# Nanobody variants against a CI repressor domain protein

The target was bacteriophage CI repressor N-terminal domain-containing protein.

Target sequence: MIKFDNSRNVINRILSAYKLKTVKSLADRWDITASVIGSRVQRNTFPSDFVIKCILDTGADLKWLCTGEGEPNIDGIKTEKKSIELSSEALEKLERIAALKNSGAITDDEYQLLKSSIFNK

Starting nanobody, numbered sequentially rather than by an antibody scheme: EVQLVESGGGVVQPGRSLRLSCAASGFTISNYQMHWVRQAPGKGLEWIGNIPPGGETGYNPSLKSLVTISRDDSTNTLYLQMNSLRAEDTAIYYCARGNHWNDDVEDFEYWGKGTLVTVSS

Structure prediction before any mutation:
Amino acid sequence: MIKFDNSRNVINRILSAYKLKTVKSLADRWDITASVIGSRVQRNTFPSDFVIKCILDTGADLKWLCTGEGEPNIDGIKTEKKSIELSSEALEKLERIAALKNSGAITDDEYQLLKSSIFNK
Amino acid sequence: EVQLVESGGGVVQPGRSLRLSCAASGFTISNYQMHWVRQAPGKGLEWIGNIPPGGETGYNPSLKSLVTISRDDSTNTLYLQMNSLRAEDTAIYYCARGNHWNDDVEDFEYWGKGTLVTVSS
């Protein structure tokens, strides 16, 4: 289980990673409704799909996104992490989101969105 | 409980500098969008700027050259540095914690009681 402080803090950090101020603007960026993000915050469950998408889009540090600890890595784009490492990392991510779906932490629709974002750039 | 306490206000001569402090308790400021706002006598609220998680500040374009916002995570304290103060900078200065739904000043969740800055010869 990934340790995190709370979903609101995670969403606040995701907003910062995208250089956005509001859930509405994030929802527009992701082409979803703001209520999807808001309901995740209300449930206060780990928003794994949002975290993974944020890492892939921005390069933000996983530990910082989840807990606020460590370096955010949101100012640097020139991290030379190769996409080839992605195949085994992508499999690990797929296993984690499958476990979240099976435990009921994410819906089938959220699982499909996360899976598709892992395979998109 | 969430509390925000501003300090450092007072009477200062034009052209001088002043640093205001906002001590926060009940939450960790590095996890939130934190704002400075001012209200001059007989005027509405004027947004000064913000500092989000991860530290990249934003400013009101009309004040950008005069102000700097910073944060000390070890003391959970927000700062506003103001330079080259003018009579029109006379105002009550507030720190506030933003909400993630919108960036409207009226909808900030928690406010300090404010600290008065008077710029007078």

All structures and binding effects here were computed, and experiments would be needed to confirm them.

## 1. P53H

The CDR2 replacement P53H weakened the modelled interaction relative to the starting design. Pro53 had rested against the target's Asn12, Arg13, Ser16 and Trp64, with a backbone hydrogen bond to Ser16. The variant could not be placed reliably, so its contacts were unknown.

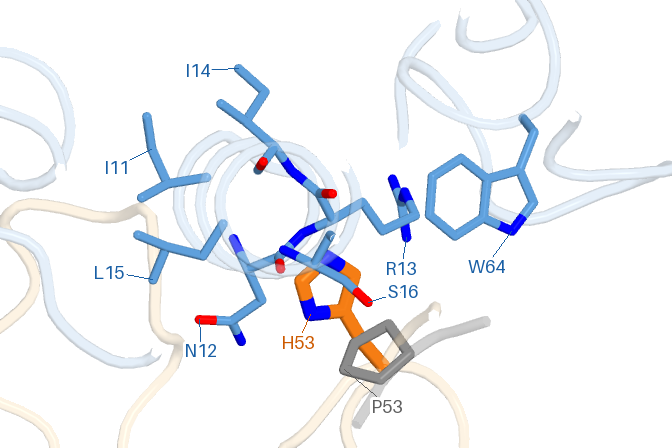
P53H laid onto the earlier pose, with the old side chain gray, the new one orange and target residues, including Asn12, Ser16 and Trp64, blue. Dashes in these pictures mark polar contacts in a single prediction; the description keeps to bonds found in a majority of the models.

## 2. P53T

With P53T, the modelled interaction also got weaker. Threonine is closer to proline in size, yet it gave no dependable pose either, suggesting that bulk alone was not the problem.

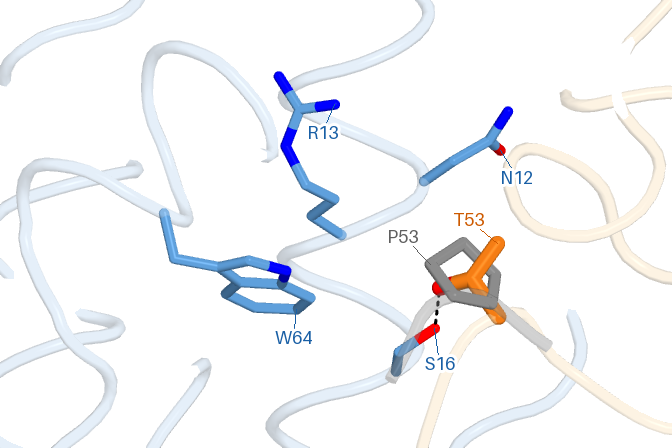
P53T beside target residues Asn12, Arg13, Ser16 and Trp64.

## 3. G54N

G54N, also in CDR2, made the modelled interaction weaker. Gly54 had only grazed the target's Ser16, Trp64, Pro72 and Ile74. The variant's placement was uncertain, but there may have been little room for a side chain.

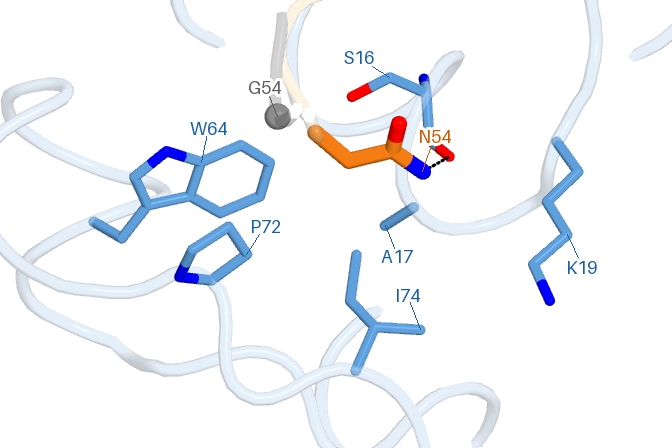
G54N with target residues including Ser16, Trp64, Pro72 and Ile74.

## 4. P53S

The modelled interaction weakened with P53S. Like histidine and threonine, serine yielded no trustworthy pose. Proline's nonpolar ring, which also restrains the backbone, probably supplied a fit or loop shape that these polar residues could not.

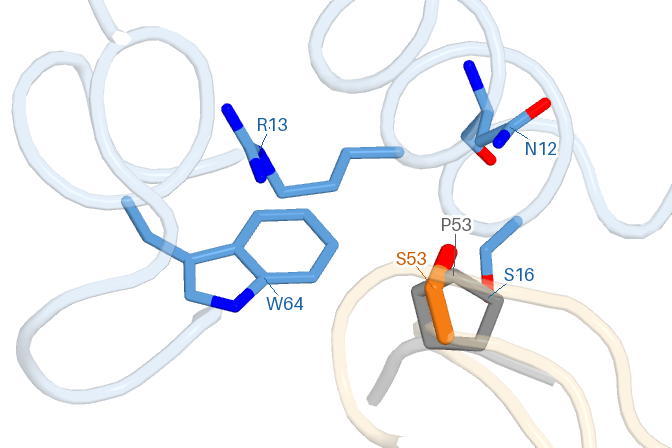
P53S laid onto the earlier pose, near the target's Asn12, Arg13, Ser16 and Trp64.

## 5. N99W

In CDR3, N99W gave a weaker modelled interaction, leaving the starting sequence as the working design. Asn99 had made only slight contact with the target's Arg8, and the variant had no reliable pose, so the contacts did not explain the loss.

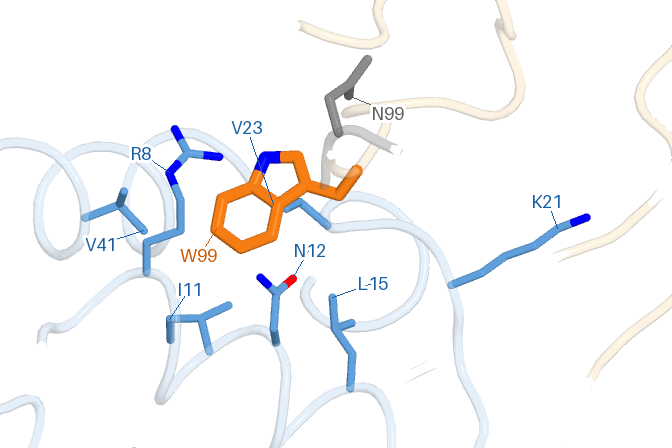
N99W among target residues including Arg8, Ile11, Leu15 and Val23.

## 6. P52Y

P52Y in CDR2 strengthened the modelled interaction and entered the working design. Pro52 had scarcely reached the target's Ser16. Tyrosine lay against Ser16, Lys19, Leu20 and Lys21 and hydrogen-bonded to the Lys19 backbone.

Elsewhere, the binder's Gln33 gained a hydrogen bond to the target's Leu20 backbone, and both Gln33 and framework Trp47 settled against the target's Lys21. The binder's Pro53 lost its packing on Arg13 and its hydrogen bond to Ser16. The new contacts apparently outweighed those losses, perhaps because an aromatic ring suits the hydrocarbon stems of lysines.

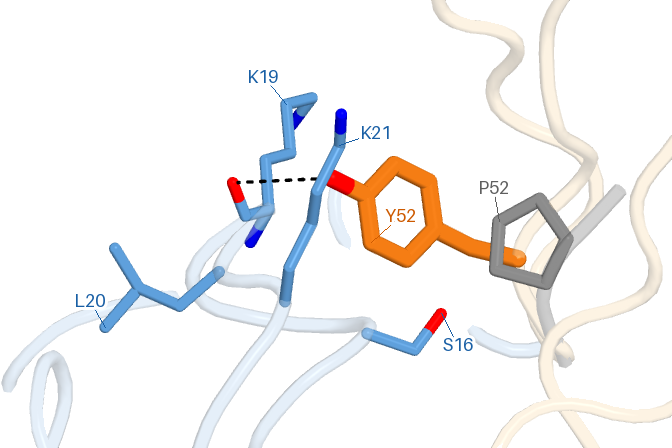
P52Y with the target's Ser16, Lys19, Leu20 and Lys21.

## 7. P53H

Made again with Tyr52 present, P53H left the modelled interaction far weaker. Pro53 had still packed against the target's Asn12 and Ser16 in the working design, while the histidine variant again lacked a credible pose. The preference for proline seemed to survive the change next door.

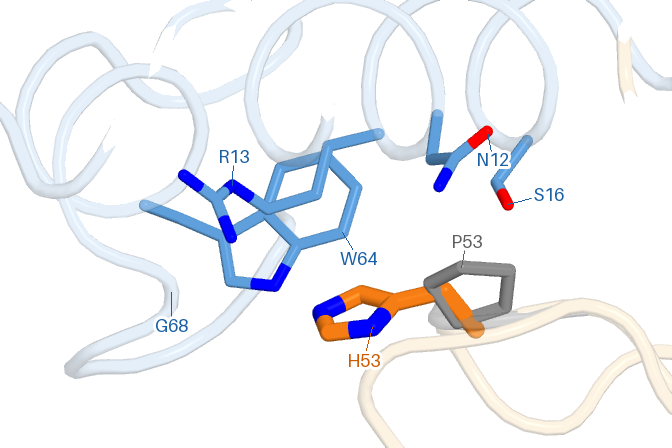
P53H near target residues including Asn12, Arg13, Ser16 and Trp64.

## 8. G54K

The modelled interaction became far weaker with G54K. The Gly54 backbone had by now formed a hydrogen bond to the target's Ser16, and the lysine variant could not be positioned with confidence. Together with G54N, this suggested a need for glycine's small size or backbone freedom.

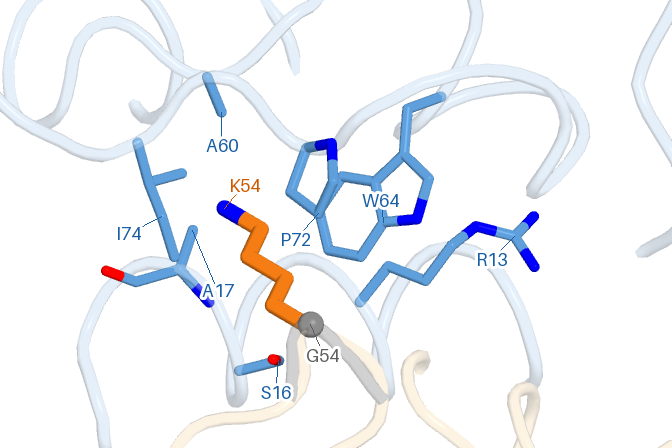
G54K laid onto the earlier pose, near target residues including Ser16, Trp64 and Ile74.

## 9. H100F

H100F in CDR3 produced a stronger modelled interaction and was carried forward. His100 had hydrogen-bonded to the target's Arg8 and packed against Arg8 and Val23. Phenylalanine gave up that bond but kept the packing and a backbone-to-backbone hydrogen bond with Val23, and it also reached Ile11, Asn12, Leu15 and Val41. This largely hydrophobic patch on the target's helices probably suited a nonpolar ring better than a polar one.

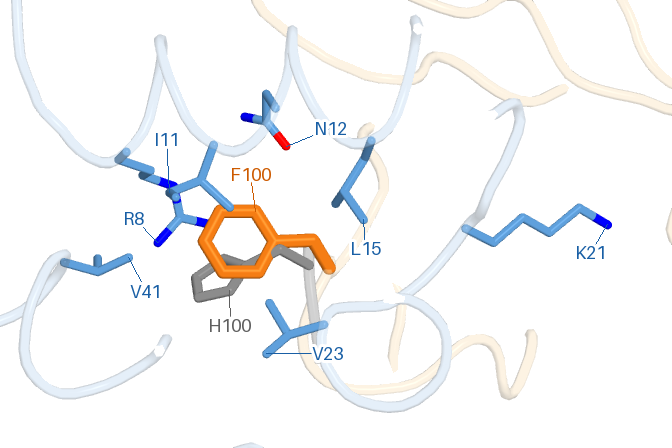
H100F, with the old binder laid onto the new pose, among target residues including Ile11, Leu15, Val23 and Val41.

## 10. Y32F

Y32F in CDR1 left the modelled interaction about the same and was not kept. Both rings only brushed the target's Arg8, Asn9 and Asn12, so the tyrosine hydroxyl appeared to contribute little.

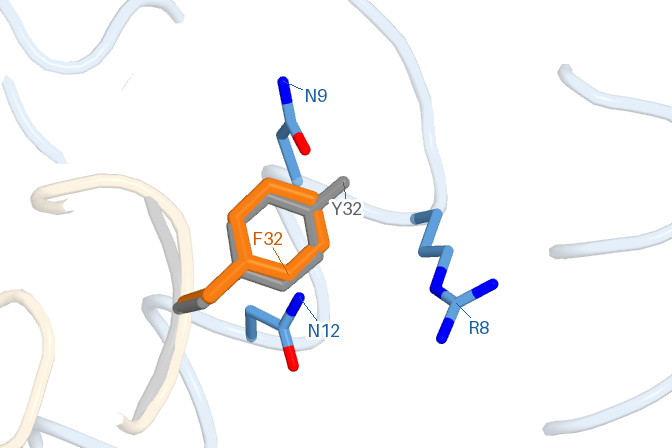
Y32F beside the target's Arg8, Asn9 and Asn12.

## 11. G58D

The modelled interaction grew stronger with G58D in CDR2, which joined the working design. Gly58 had made no consistent target contact, whereas aspartate formed salt bridges with the target's Lys19 and Lys21. The binder's Glu56 stopped packing against Lys19, but the added charge pairing probably more than compensated.

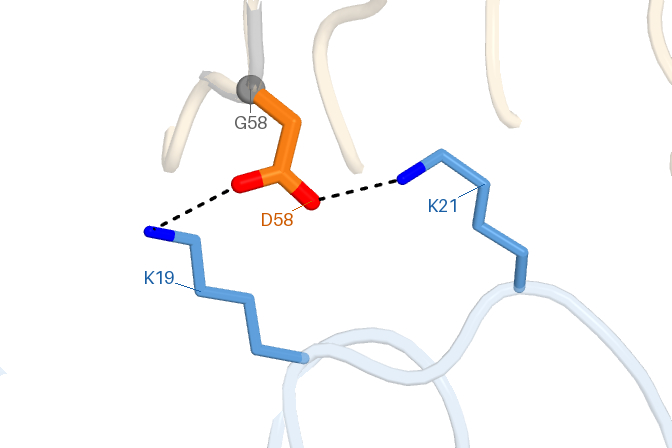
G58D with target residues Lys19 and Lys21.

## 12. N31Q

N31Q in CDR1 weakened the modelled interaction. Both residues packed against the target's Asn9 and made a backbone hydrogen bond to Asn12. The longer glutamine, however, traded asparagine's hydrogen bond to Arg13 for one to Asn9, apparently a poor exchange.

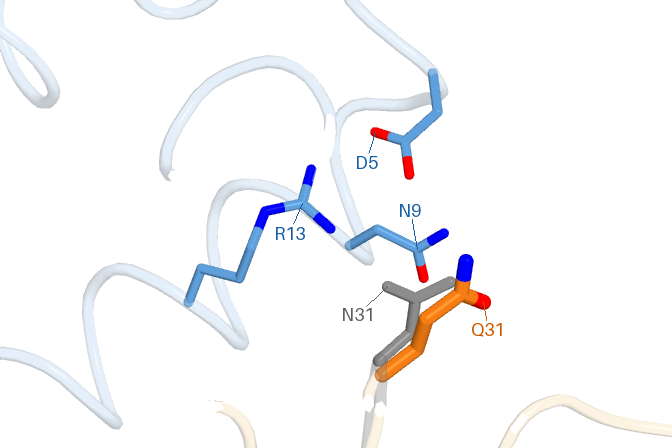
N31Q near the target's Asp5, Asn9 and Arg13.

## 13. Q33L

With Q33L in CDR1, the modelled interaction was essentially unchanged, and glutamine stayed. Leucine still lay against the target's Lys21 but lost glutamine's hydrogen bonds to the Leu20 and Lys21 backbone. The binder's Trp47 also lost its packing on Lys21, while its Asn50 gained a hydrogen bond to that lysine, possibly offsetting the losses.

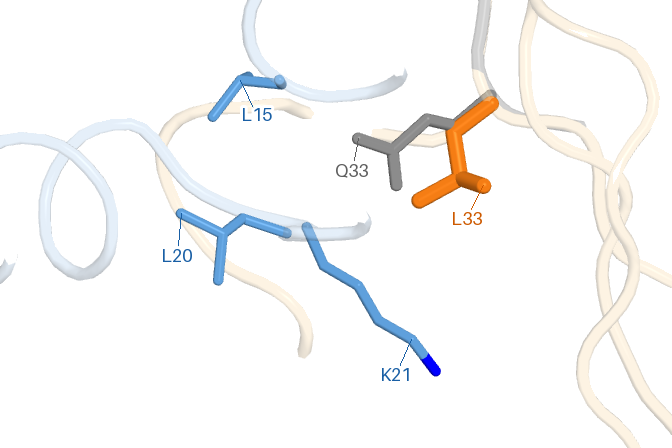
Q33L beside target residues Leu15, Leu20 and Lys21.

## 14. Y32F

Repeated with Asp58 in place, Y32F again made little difference to the modelled interaction and was not adopted. Contact with the target's Arg8, Asn9 and Asn12 remained marginal with either ring.

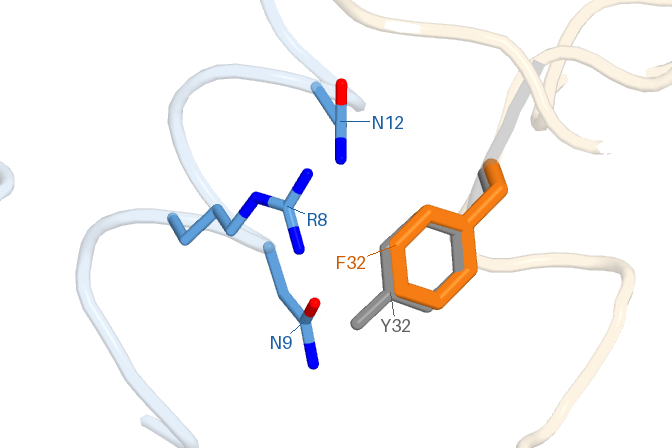
Y32F with target residues Arg8, Asn9 and Asn12.

## 15. D58W

D58W made the modelled interaction weaker. The salt bridges to the target's Lys19 and Lys21 gave way to a glancing contact with Lys19, and the binder's Tyr52 no longer packed against Lys21. Its Glu56 gained packing and a salt bridge with Lys19, seemingly too little to compensate. The comparison with both glycine and tryptophan pointed to negative charge as the useful feature at position 58.

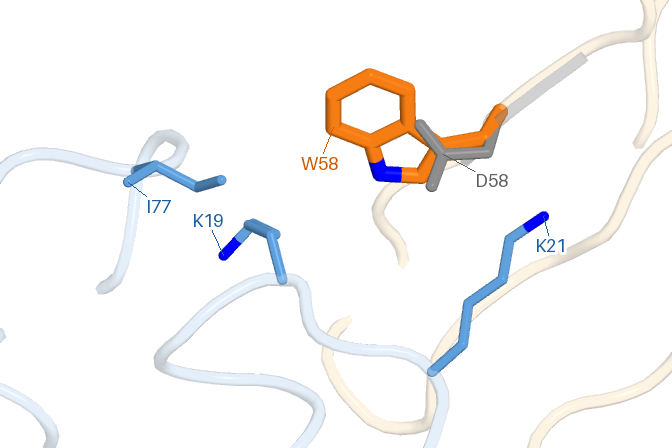
D58W near the target's Lys19, Lys21 and Ile77.

## 16. Y32L

A far weaker modelled interaction followed Y32L. Of tyrosine's light contacts, leucine retained only the one with the target's Asn12. The binder's Asn31 also lost its backbone hydrogen bond to Asn12, and its Asp103 lost packing against the target's Lys21. Since phenylalanine was tolerated, an aromatic ring here may have held the surrounding loops in position.

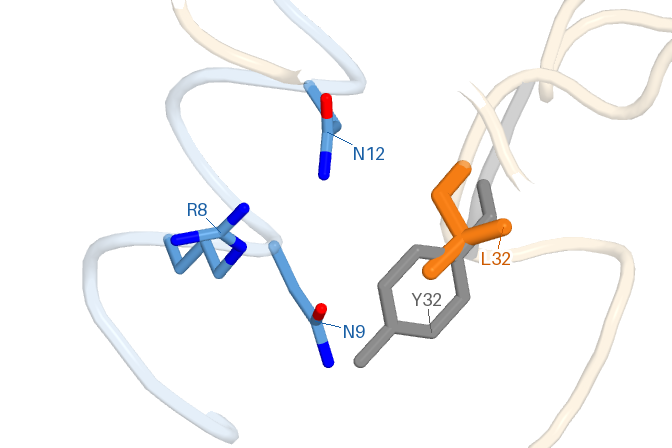
Y32L beside target residues Arg8, Asn9 and Asn12.

## 17. Y52Q

Y52Q weakened the modelled interaction. Glutamine still packed against the target's Ser16 and formed a hydrogen bond to the Leu20 backbone, but lost tyrosine's packing and hydrogen bonds with Lys19 and Lys21. In the binder, Gln33 lost its bond to Leu20 and Trp47 its packing on Lys21, although Glu56 regained packing on Lys19. A flexible amide seemed a poor substitute for the broad ring.

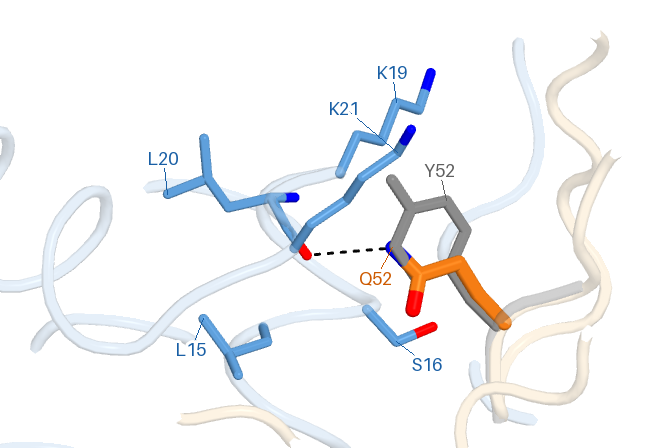
Y52Q with the target's Leu15, Ser16, Lys19, Leu20 and Lys21.

## The overall best design

The best design carried P52Y, H100F and G58D. Its modelled interaction was far stronger than that of the starting design, and its interface was predicted with moderate confidence.

Final sequence: EVQLVESGGGVVQPGRSLRLSCAASGFTISNYQMHWVRQAPGKGLEWIGNIYPGGETDYNPSLKSLVTISRDDSTNTLYLQMNSLRAEDTAIYYCARGNFWNDDVEDFEYWGKGTLVTVSS

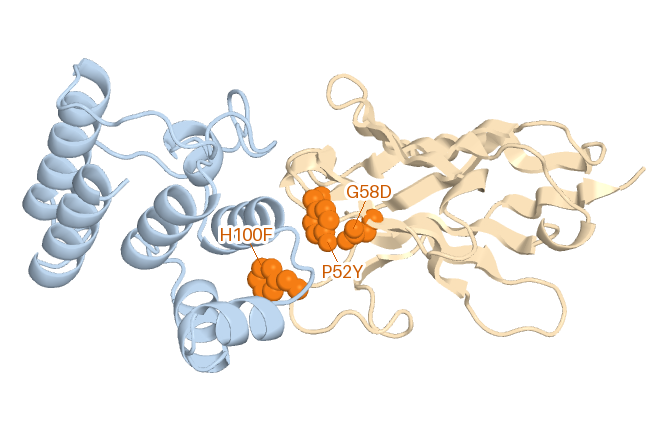
The final complex, with the target pale blue, the binder pale orange and side chains that differ from the start as orange spheres.

## What this target wants from a binder

The predictions favored a nonpolar ring at binder position 100, facing the target's Ile11, Leu15, Val23 and Val41. At the target loop bearing Lys19 and Lys21, they favored tyrosine at binder position 52 for packing and hydrogen bonding, and a negative charge at 58. The binder's Gln33, Trp47, Thr57 and Asp103 also met this loop. Its Trp101 packed against the target's Val23 and Gly38, and its Glu109 paired with the target's Arg8, though neither was varied.

They also favored keeping the binder's Pro53, Gly54 and short Asn31, along with an aromatic ring at 32, while position 33 tolerated leucine. The replacements to avoid, as modelled, were polar residues at 53, asparagine or lysine at 54, tryptophan at 58 or 99, glutamine at 31 or 52, and leucine at 32.